Target, mannose-6-phosphate isomerase from bacteria (possibly just one domain of it): MDDKVNLAAKLALLDKPYSPGIVGYLNDLKLVVVKAHGDFVWHKHDDTDDFFLVVKGRLRIELRDRVVELEEGELFVVPRGVEHRPRADEEAHVLLIEPRGTVNTGDAGGELTAEERHI
Starting binder, a 93-residue minibinder: MSKLEKILELVEEKASELLEKELGEEFDMQSWLMANPYSPDEVLVALYAKRGKRAAMIPFAYRFKEDKNKSVEEVVDRGLREQGEELVESLRR

Here is the predicted structure of the unmutated complex.
């Protein structure tokens, strides 16, 4: 049985922007933290909604027709199929809730393959 | 040095050249590998550029089976062809 998760402590382990860390699971969903800084790419997911909750700082989620600005303690769910681009002028700490991905072996040989990071 | 490590070095170099050509500025460049849990046959190459408060990150795929016979330059050029305009526009003043 895992102990409680302190999000600030887990976020302190991350050292690269937009590089996520899994901190737990709930049913078929993973709980993920990320540090956002700068513009991410425009993207969408046709099969899943995208959940964003700001733990610290400020995150802007650009949509094609408006911008959603999130402060600490605020959340937004981007509906599936909707293009969006996260951006942060200063480092923002964000909790994501995402479906578990396909389990994979990404087998390109040894330590050079990237795997999902659990923290 | 592995093929993926060479890709990381070359994408930083080529992205820096693209940004200088299009924007006339030098950016701090970083790159790393990221998992793609939605596509187990690939890894994502993340490229991050920063100058002062302007920053942007683009990812592009290295597909283990499809790209094994492609050169480092072919993979990087494809990634920048796919994502380079977005990178430039994100960093434009």
């Amino acid at each position: 049985m895992d102990d409680k998760v302190n999000l600030a402590a887990k976020l302190a382990l991350l050292d690269k922007p937009y590089s996520p860390g899994i901190v737990g699971y709930l049913n078929d969903l993973k709980l993920v933290v990320v540090k956002a800084h700068g513009d991410f790419v425009w993207h969408k997911h046709d099969d899943t909604d995208d959940f964003f909750l700001v733990v610290k700082g400020r995150l802007r989620i650009e949509l094609r027709d408006r911008v959603v600005e999130l402060e600490e303690g605020e959340l937004f769910v981007v509906p599936r199929g909707v293009e969006h681009r996260p951006r942060a002028d200063e480092e923002a700490h964000v909790l994501l809730i995402e479906p578990r991905g396909t389990v994979n072996t990404g087998d390109a040989g040894g330590e050079l393959t990237a795997e999902e990071r659990h923290i | 040095m592995s093929k993926l490590e060479k890709i990381l070095e070359l994408v930083e170099e080529k992205a820096s050249e693209l940004l200088e050509k299009e924007l006339g500025e030098e950016f701090d460049m970083q790159s790393w590998l990221m998992a793609n849990p939605y596509s187990p046959d690939e890894v994502l190459v993340a490229l991050y550029a920063k100058r002062g408060k302007r920053a942007a990150m683009i990812p592009f795929a290295y597909r283990f089976k499809e790209d094994k016979n492609k050169s480092v330059e072919e993979v990087v050029d494809r990634g920048l062809r796919e994502q380079g305009e977005e990178l430039v526009e994100s960093l434009r003043r």

The target is an enzyme that interconverts mannose-6-phosphate and fructose-6-phosphate. The patch that matters here is mixed. Tyr18, Phe40, Val41, Trp42 and Leu112 of the target offer greasy or aromatic surface, while Asp39, Glu90, Glu115 and Glu116 bring negative charge, with His37 in among them.

The starting binder covers this patch with three strands, the loops between them and some helix positions. Binder Trp32 rests against target Lys16 and Pro17, and binder Tyr48 touches Pro17 and hydrogen-bonds to His37. Binder Ala55 and Met57 both pair backbone to backbone with target Asp39, and the Met57 side chain also covers Tyr18 and Phe40. Binder Ile58 and Pro59 sit on Val41. Further out, binder Lys53 forms a salt bridge with target Glu90, and binder Glu86 reaches the backbone of Trp42.

Each candidate below is one substitution made on the reference, meaning the best design so far. Every effect on binding is a computed estimate rather than a lab result, and the structures are computed models too.

**Candidate 1: V43Q**

If I had to sum up V43Q in a word, it'd be "better", as far as the prediction goes, so it becomes the reference. Position 43 is on the binder's second strand. The old Val43 simply rests on target Ala114. Gln43 keeps that contact, adds Thr113, and its side chain hydrogen-bonds to the backbone of Ala114. The likely reason is polarity: Gln can hydrogen-bond through its side chain, and Val can't.

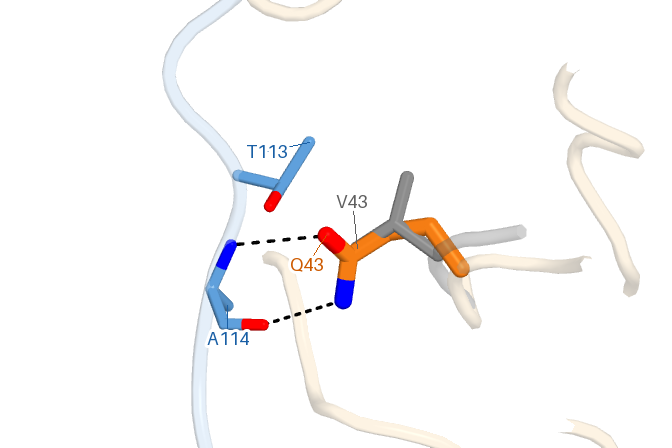
V43Q in close-up, with the old side chain in gray, the new one in orange, and target residues Thr113 and Ala114 in blue. In every panel, a dashed line is a polar contact in that particular model; the text counts only contacts that most of the models share.

**Candidate 2: D41F**

Once D41F is in the sequence, affinity is predicted to be far lower, and the reference stays as it is. Asp41 is in the loop just before the second strand, and in the reference it has no lasting contact with the target. With Phe41, the modelling no longer settles on a placement it can trust. There is no lost contact to blame, so the contacts don't explain the size of the drop. All I'd note is that a small charged residue has been swapped for a large greasy one.

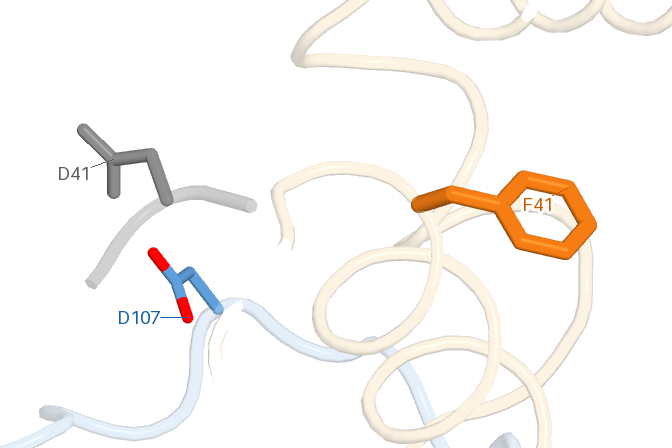
D41F laid onto the earlier design's pose, with target residue Asp107.

**Candidate 3: A55R**

The entry for A55R lists its predicted effect on binding as favorable, and the substitution is carried forward. Position 55 is on the third strand, where the old Ala55 contributes only its backbone pairing with target Asp39. Arg55 keeps that pairing, and its side chain now lies against target His37 and hydrogen-bonds to it. Nearby, binder Tyr48 shifts its own hydrogen bond from the His37 side chain to the His37 backbone. My inference is that a long, polar side chain uses space that Ala leaves empty.

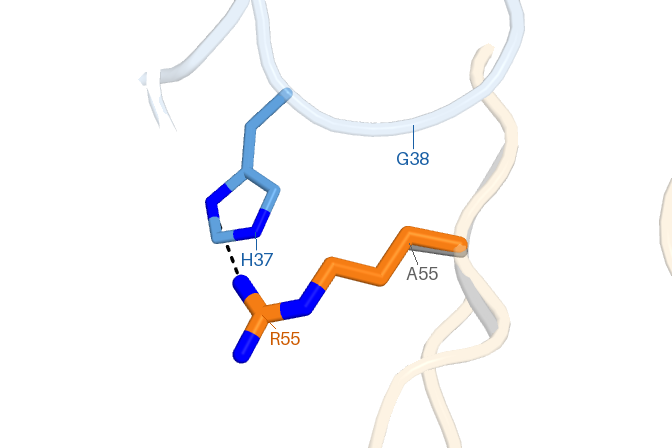
A55R in close-up, with target residues His37 and Gly38.

**Candidate 4: M57A**

With the M57A variant, binding of the binder to the target is expected to decrease sharply relative to the reference, which therefore stands. Met57 is two residues along the same strand. Its backbone pairs with target Asp39 while its side chain covers Tyr18 and Phe40. Ala57 leaves the model without a dependable pose. The probable cause is size: Ala is too short to fill the space Met occupies against those two aromatic residues.

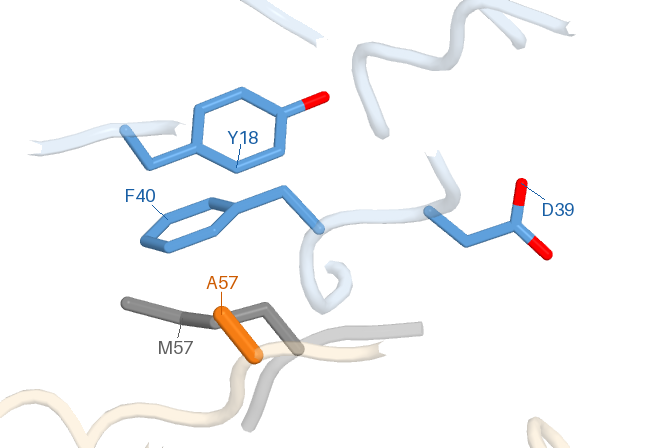
M57A in close-up, with target residues Tyr18, Asp39 and Phe40.

**Candidate 5: F64Y**

With F64Y, the predicted hold of the binder on the target is essentially unchanged, and the reference keeps Phe64. This residue is on the binder's second helix, resting on target Thr113. Tyr64 still touches Thr113 and picks up Ala108, while binder Pro59 gains a contact with Phe40. Those additions don't show up as a gain. Tyr and Phe share an aromatic ring, which probably explains why they are interchangeable here.

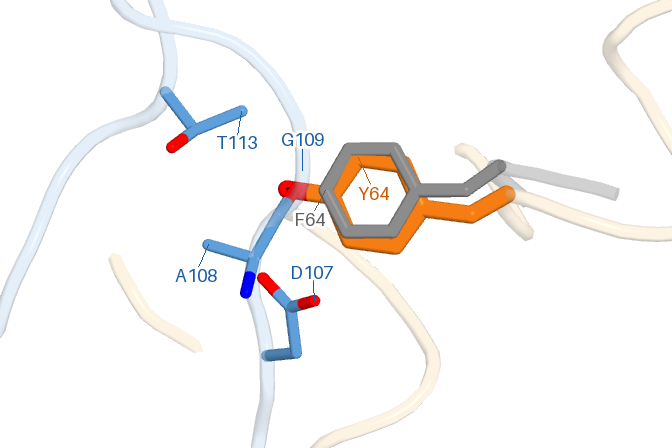
F64Y in close-up, with target residues Asp107, Ala108, Gly109 and Thr113.

**Candidate 6: R55Y**

If I had to sum up R55Y in a word, it'd be "worse", and by a wide margin in the prediction. The reference keeps Arg55, which hydrogen-bonds to target His37, lies against it, and pairs through its backbone with Asp39. With Tyr55, no placement comes out that the model can stand behind. Tyr is large and can hydrogen-bond, so bulk and polarity alone don't seem to be enough. What it lacks is Arg's positive charge, which may matter on a patch with acidic residues.

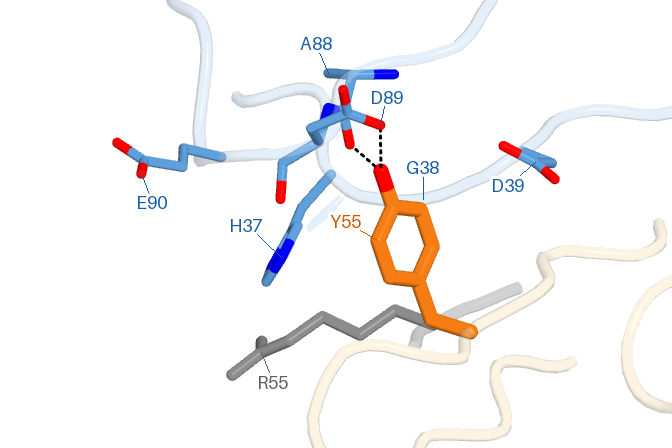
R55Y in close-up, with target residues His37, Gly38, Asp39, Ala88, Asp89 and Glu90.

**Candidate 7: M34E**

Once M34E is in the sequence, affinity is predicted to be much lower, and the substitution is dropped. Met34 is on the binder's first strand, where it sits against target Ser19. With Glu34, the predicted complex loses its reliable pose. The likely problem is swapping a flexible, greasy side chain for a charged one at a packed position.

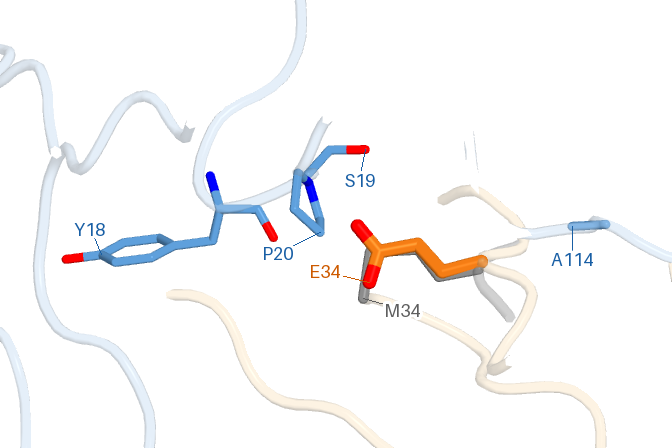
M34E laid onto the earlier design's pose, with target residues Tyr18, Ser19, Pro20 and Ala114.

**Candidate 8: E86Q**

The entry for E86Q lists its predicted effect on binding as favorable, so Gln86 joins the reference. Position 86 is on the binder's third helix. Glu86 touches target Val41 and hydrogen-bonds to the backbone of Trp42. Gln86 does both and also rests on Trp42 itself. Elsewhere, binder Ser90 gains a hydrogen bond to target Asp39, and binder Pro40 a contact with Thr102. Gln is about the same size as Glu but uncharged, which probably sits more easily against Val41 and Trp42.

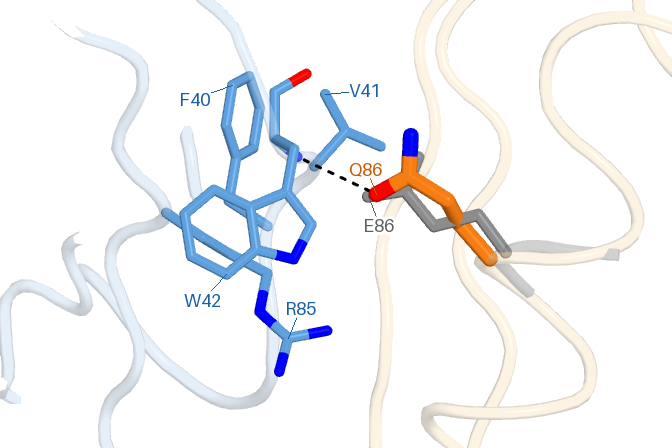
E86Q in close-up, with target residues Phe40, Val41, Trp42 and Arg85.

**Candidate 9: R55Y**

This is the same substitution as candidate 6, now made on a reference that carries Gln86. With the R55Y variant, binding of the binder to the target is again expected to decrease strongly relative to the reference, so Arg55 stays. Arg55 has the same contacts as before: the hydrogen bond and packing at target His37, and the backbone pairing with Asp39. Tyr55 once more leaves the pose unsettled. The change at position 86 doesn't rescue it, and the missing positive charge remains the simplest reading.

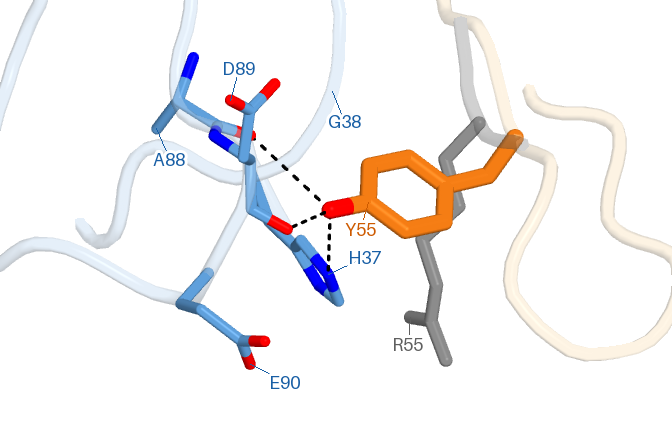
R55Y in close-up on the later reference, with target residues His37, Gly38, Ala88, Asp89 and Glu90.

**Candidate 10: K53L**

With K53L, the predicted hold of the binder on the target loosens badly, and the reference keeps its Lys. Lys53 is in the loop leading into the third strand. It forms a salt bridge with target Glu90 in the starting design, but in the current reference the two make only slight contact. Leu53 gives no trustworthy pose. Losing a positive charge opposite a Glu fits the direction of the result, though so faint a contact hardly accounts for its size.

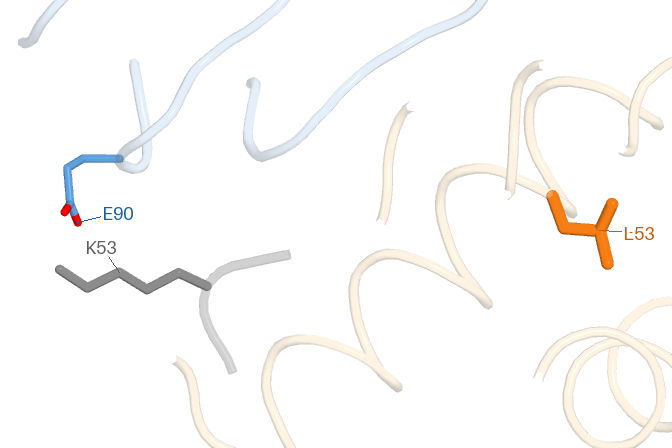
K53L laid onto the earlier design's pose, with target residue Glu90.

**Candidate 11: Y48V**

If I had to sum up Y48V in a word, it'd be "worse", again by a large predicted margin, and Tyr48 is retained. This second-strand residue does two jobs: its ring rests on target Pro17, and its side chain hydrogen-bonds to the backbone of His37. With Val48, the model can't place the binder with any confidence. Val has neither an aromatic ring nor a hydroxyl, so it can't do either job in the same way.

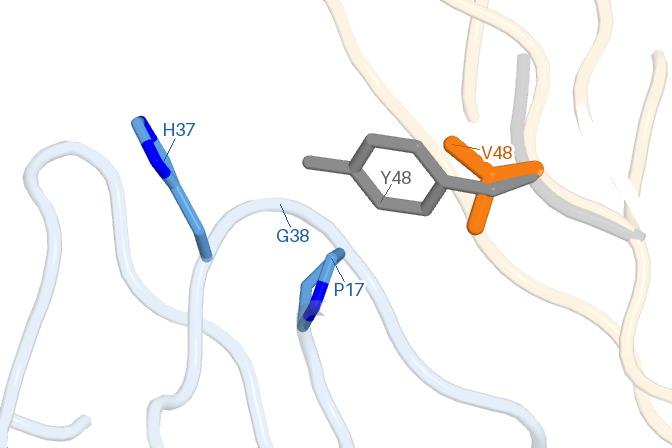
Y48V laid onto the earlier design's pose, with target residues Pro17, His37 and Gly38.

**Candidate 12: Y38H**

Once Y38H is in the sequence, affinity is predicted to be about the same, and the reference keeps Tyr38. This loop residue lies against target His45, and His38 does likewise. One polar aromatic side chain has replaced another and the contact survives, which is probably why so little changes.

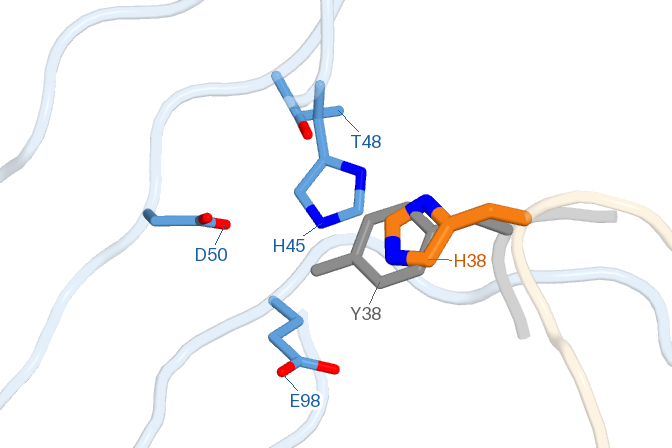
Y38H in close-up, with target residues His45, Thr48, Asp50 and Glu98.

**Candidate 13: Y38S**

The entry for Y38S lists its predicted effect on binding as null, and Tyr38 stays in the reference. Ser38 is too small to keep a lasting contact with target His45. Next door, though, binder Pro37 now pairs through its backbone with target Thr102 and touches Glu116. Those new contacts may offset the lost one. Either way, touching His45 doesn't look essential.

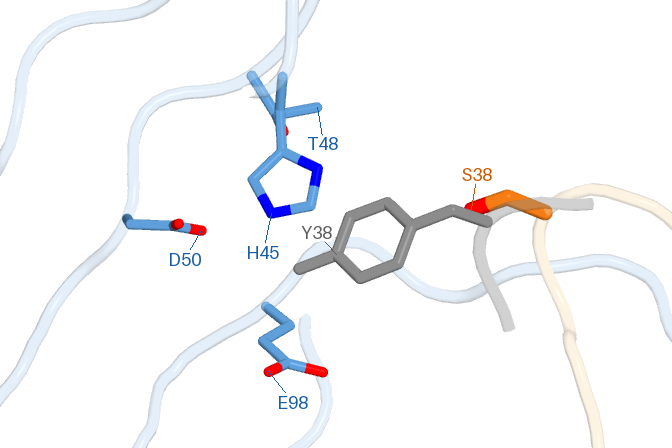
Y38S in close-up, with target residues His45, Thr48, Asp50 and Glu98.

**Candidate 14: R55E**

With the R55E variant, binding of the binder to the target is expected to decrease greatly relative to the reference, so Arg55 holds its place. The contacts alone wouldn't tell you this. Glu55 still hydrogen-bonds to target His37, packs against it and Gly38, and keeps the backbone pairing with Asp39. Binder Ala56 even gains a contact with Asp39, although binder Tyr48 loses its hydrogen bond to the His37 backbone. The clearest difference is charge: a negative side chain has replaced a positive one near an acidic residue.

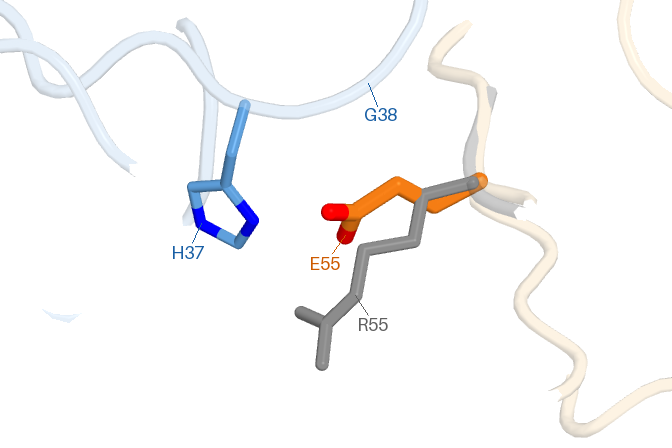
R55E in close-up, with target residues His37 and Gly38.

**Candidate 15: A35Y**

With A35Y, the predicted hold of the binder on the target loosens, and the reference keeps Ala35. This loop residue rests on target Glu115 and Glu116. Tyr35 touches both and adds Thr105, so on contacts alone you'd expect no harm. The list doesn't explain the loss. The added bulk may simply fit poorly here.

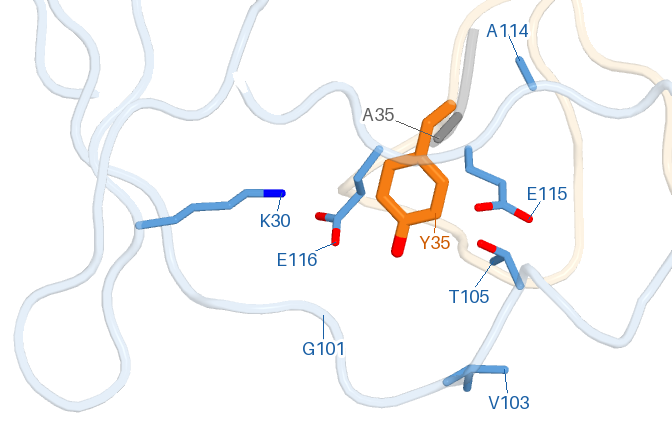
A35Y in close-up, with target residues Lys30, Gly101, Val103, Thr105, Ala114, Glu115 and Glu116.

**Candidate 16: A35R**

If I had to sum up A35R in a word, it'd be "worse", and the predicted drop is large, so Ala35 remains. On paper, a positive charge beside target Glu115 and Glu116 sounds attractive. Arg35 does touch Glu116 and hydrogen-bonds to the backbone of Thr102, and binder Leu4 gains a contact with Leu112. But the contact with Glu115 goes, and so does binder Met34's contact with Ser19. As with Tyr35, size is the likely culprit.

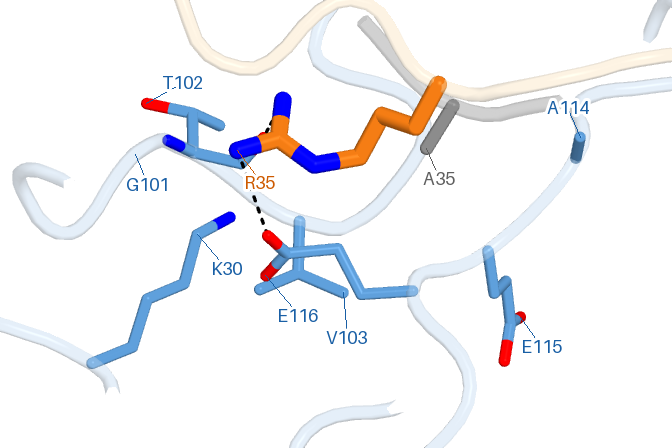
A35R in close-up, with target residues Lys30, Gly101, Thr102, Val103, Ala114, Glu115 and Glu116.

**Candidate 17: Y38F**

Once Y38F is in the sequence, affinity is predicted to be lower, and the reference keeps Tyr38. Phe38 loses the contact with target His45, while binder Pro37 gains one with Glu116. The lost contact can't be the whole story, because Ser38 loses it too and comes out level. Tyr, His and Ser are all polar and Phe isn't, so polarity is the reading that fits all of them.

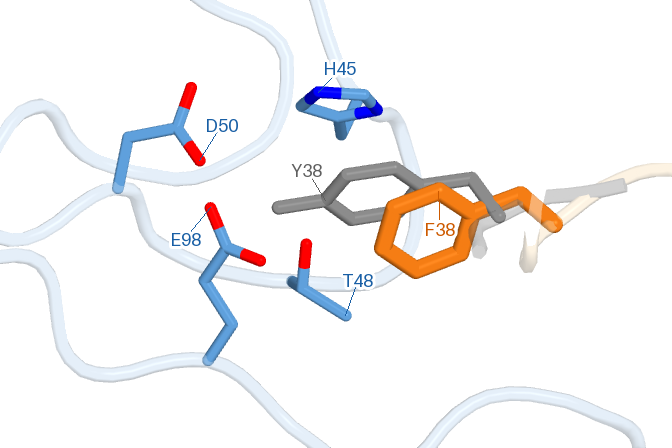
Y38F in close-up, with target residues His45, Thr48, Asp50 and Glu98.

**Where it ends up**

The best design overall is the start plus V43Q + A55R + E86Q, and it is predicted to bind far better than the start.

Final binder: MSKLEKILELVEEKASELLEKELGEEFDMQSWLMANPYSPDEQLVALYAKRGKRRAMIPFAYRFKEDKNKSVEEVVDRGLREQGEQLVESLRR

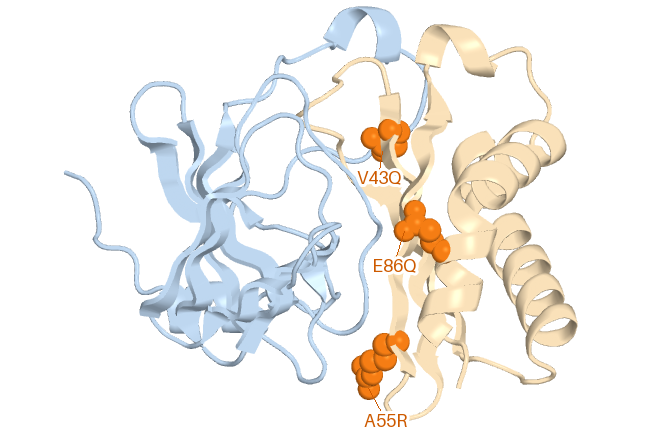
The whole final complex, with the target in pale blue, the binder in pale orange, and the side chains that differ from the start as orange spheres.

**What this target wants from a binder**

The predictions favor a binder whose middle strands stay close to target Pro17, Tyr18 and the His37 to Val41 stretch. Position 57 wants a long, greasy side chain over Tyr18 and Phe40; Ala is too little. Position 48 wants Tyr, for its ring on Pro17 and its hydrogen bond to the His37 backbone, and Val is a poor stand-in. Position 34 favors Met over a charged Glu.

Position 55 is the most thoroughly tested. Arg beats Ala there, while Tyr and Glu both fall far short of Arg. That points to a long side chain with a positive charge, and Glu shows that keeping the His37 hydrogen bond isn't enough by itself. Lys53 also looks worth keeping near Glu90, though only Leu has been tried in its place.

At positions 43 and 86, Gln is favored. In both cases its side chain hydrogen-bonds to target backbone, at Ala114 and Trp42, while still packing against its neighbors. Each substitution improved the prediction on its own, so neither is riding on the other.

The loops call for restraint. Position 35 favors a small Ala, even though the glutamates beside it seem to invite Arg. Position 38 tolerates Tyr, His or Ser but not Phe, so keep it polar. Position 41 is better left as Asp than made Phe; in the final model Asp41 hydrogen-bonds to target Asn104, which may be part of why. Position 64 accepts either Phe or Tyr.

Trp32, Ile58, Pro59 and Ser90 also touch the target in the final model, but none of them was varied, so their importance is still a guess. The broader caution is that extra contacts didn't reliably mean better predicted binding: Tyr35, Arg35 and Glu55 all kept or gained some and still lost ground. Check charge and size at each position before counting what a new side chain touches.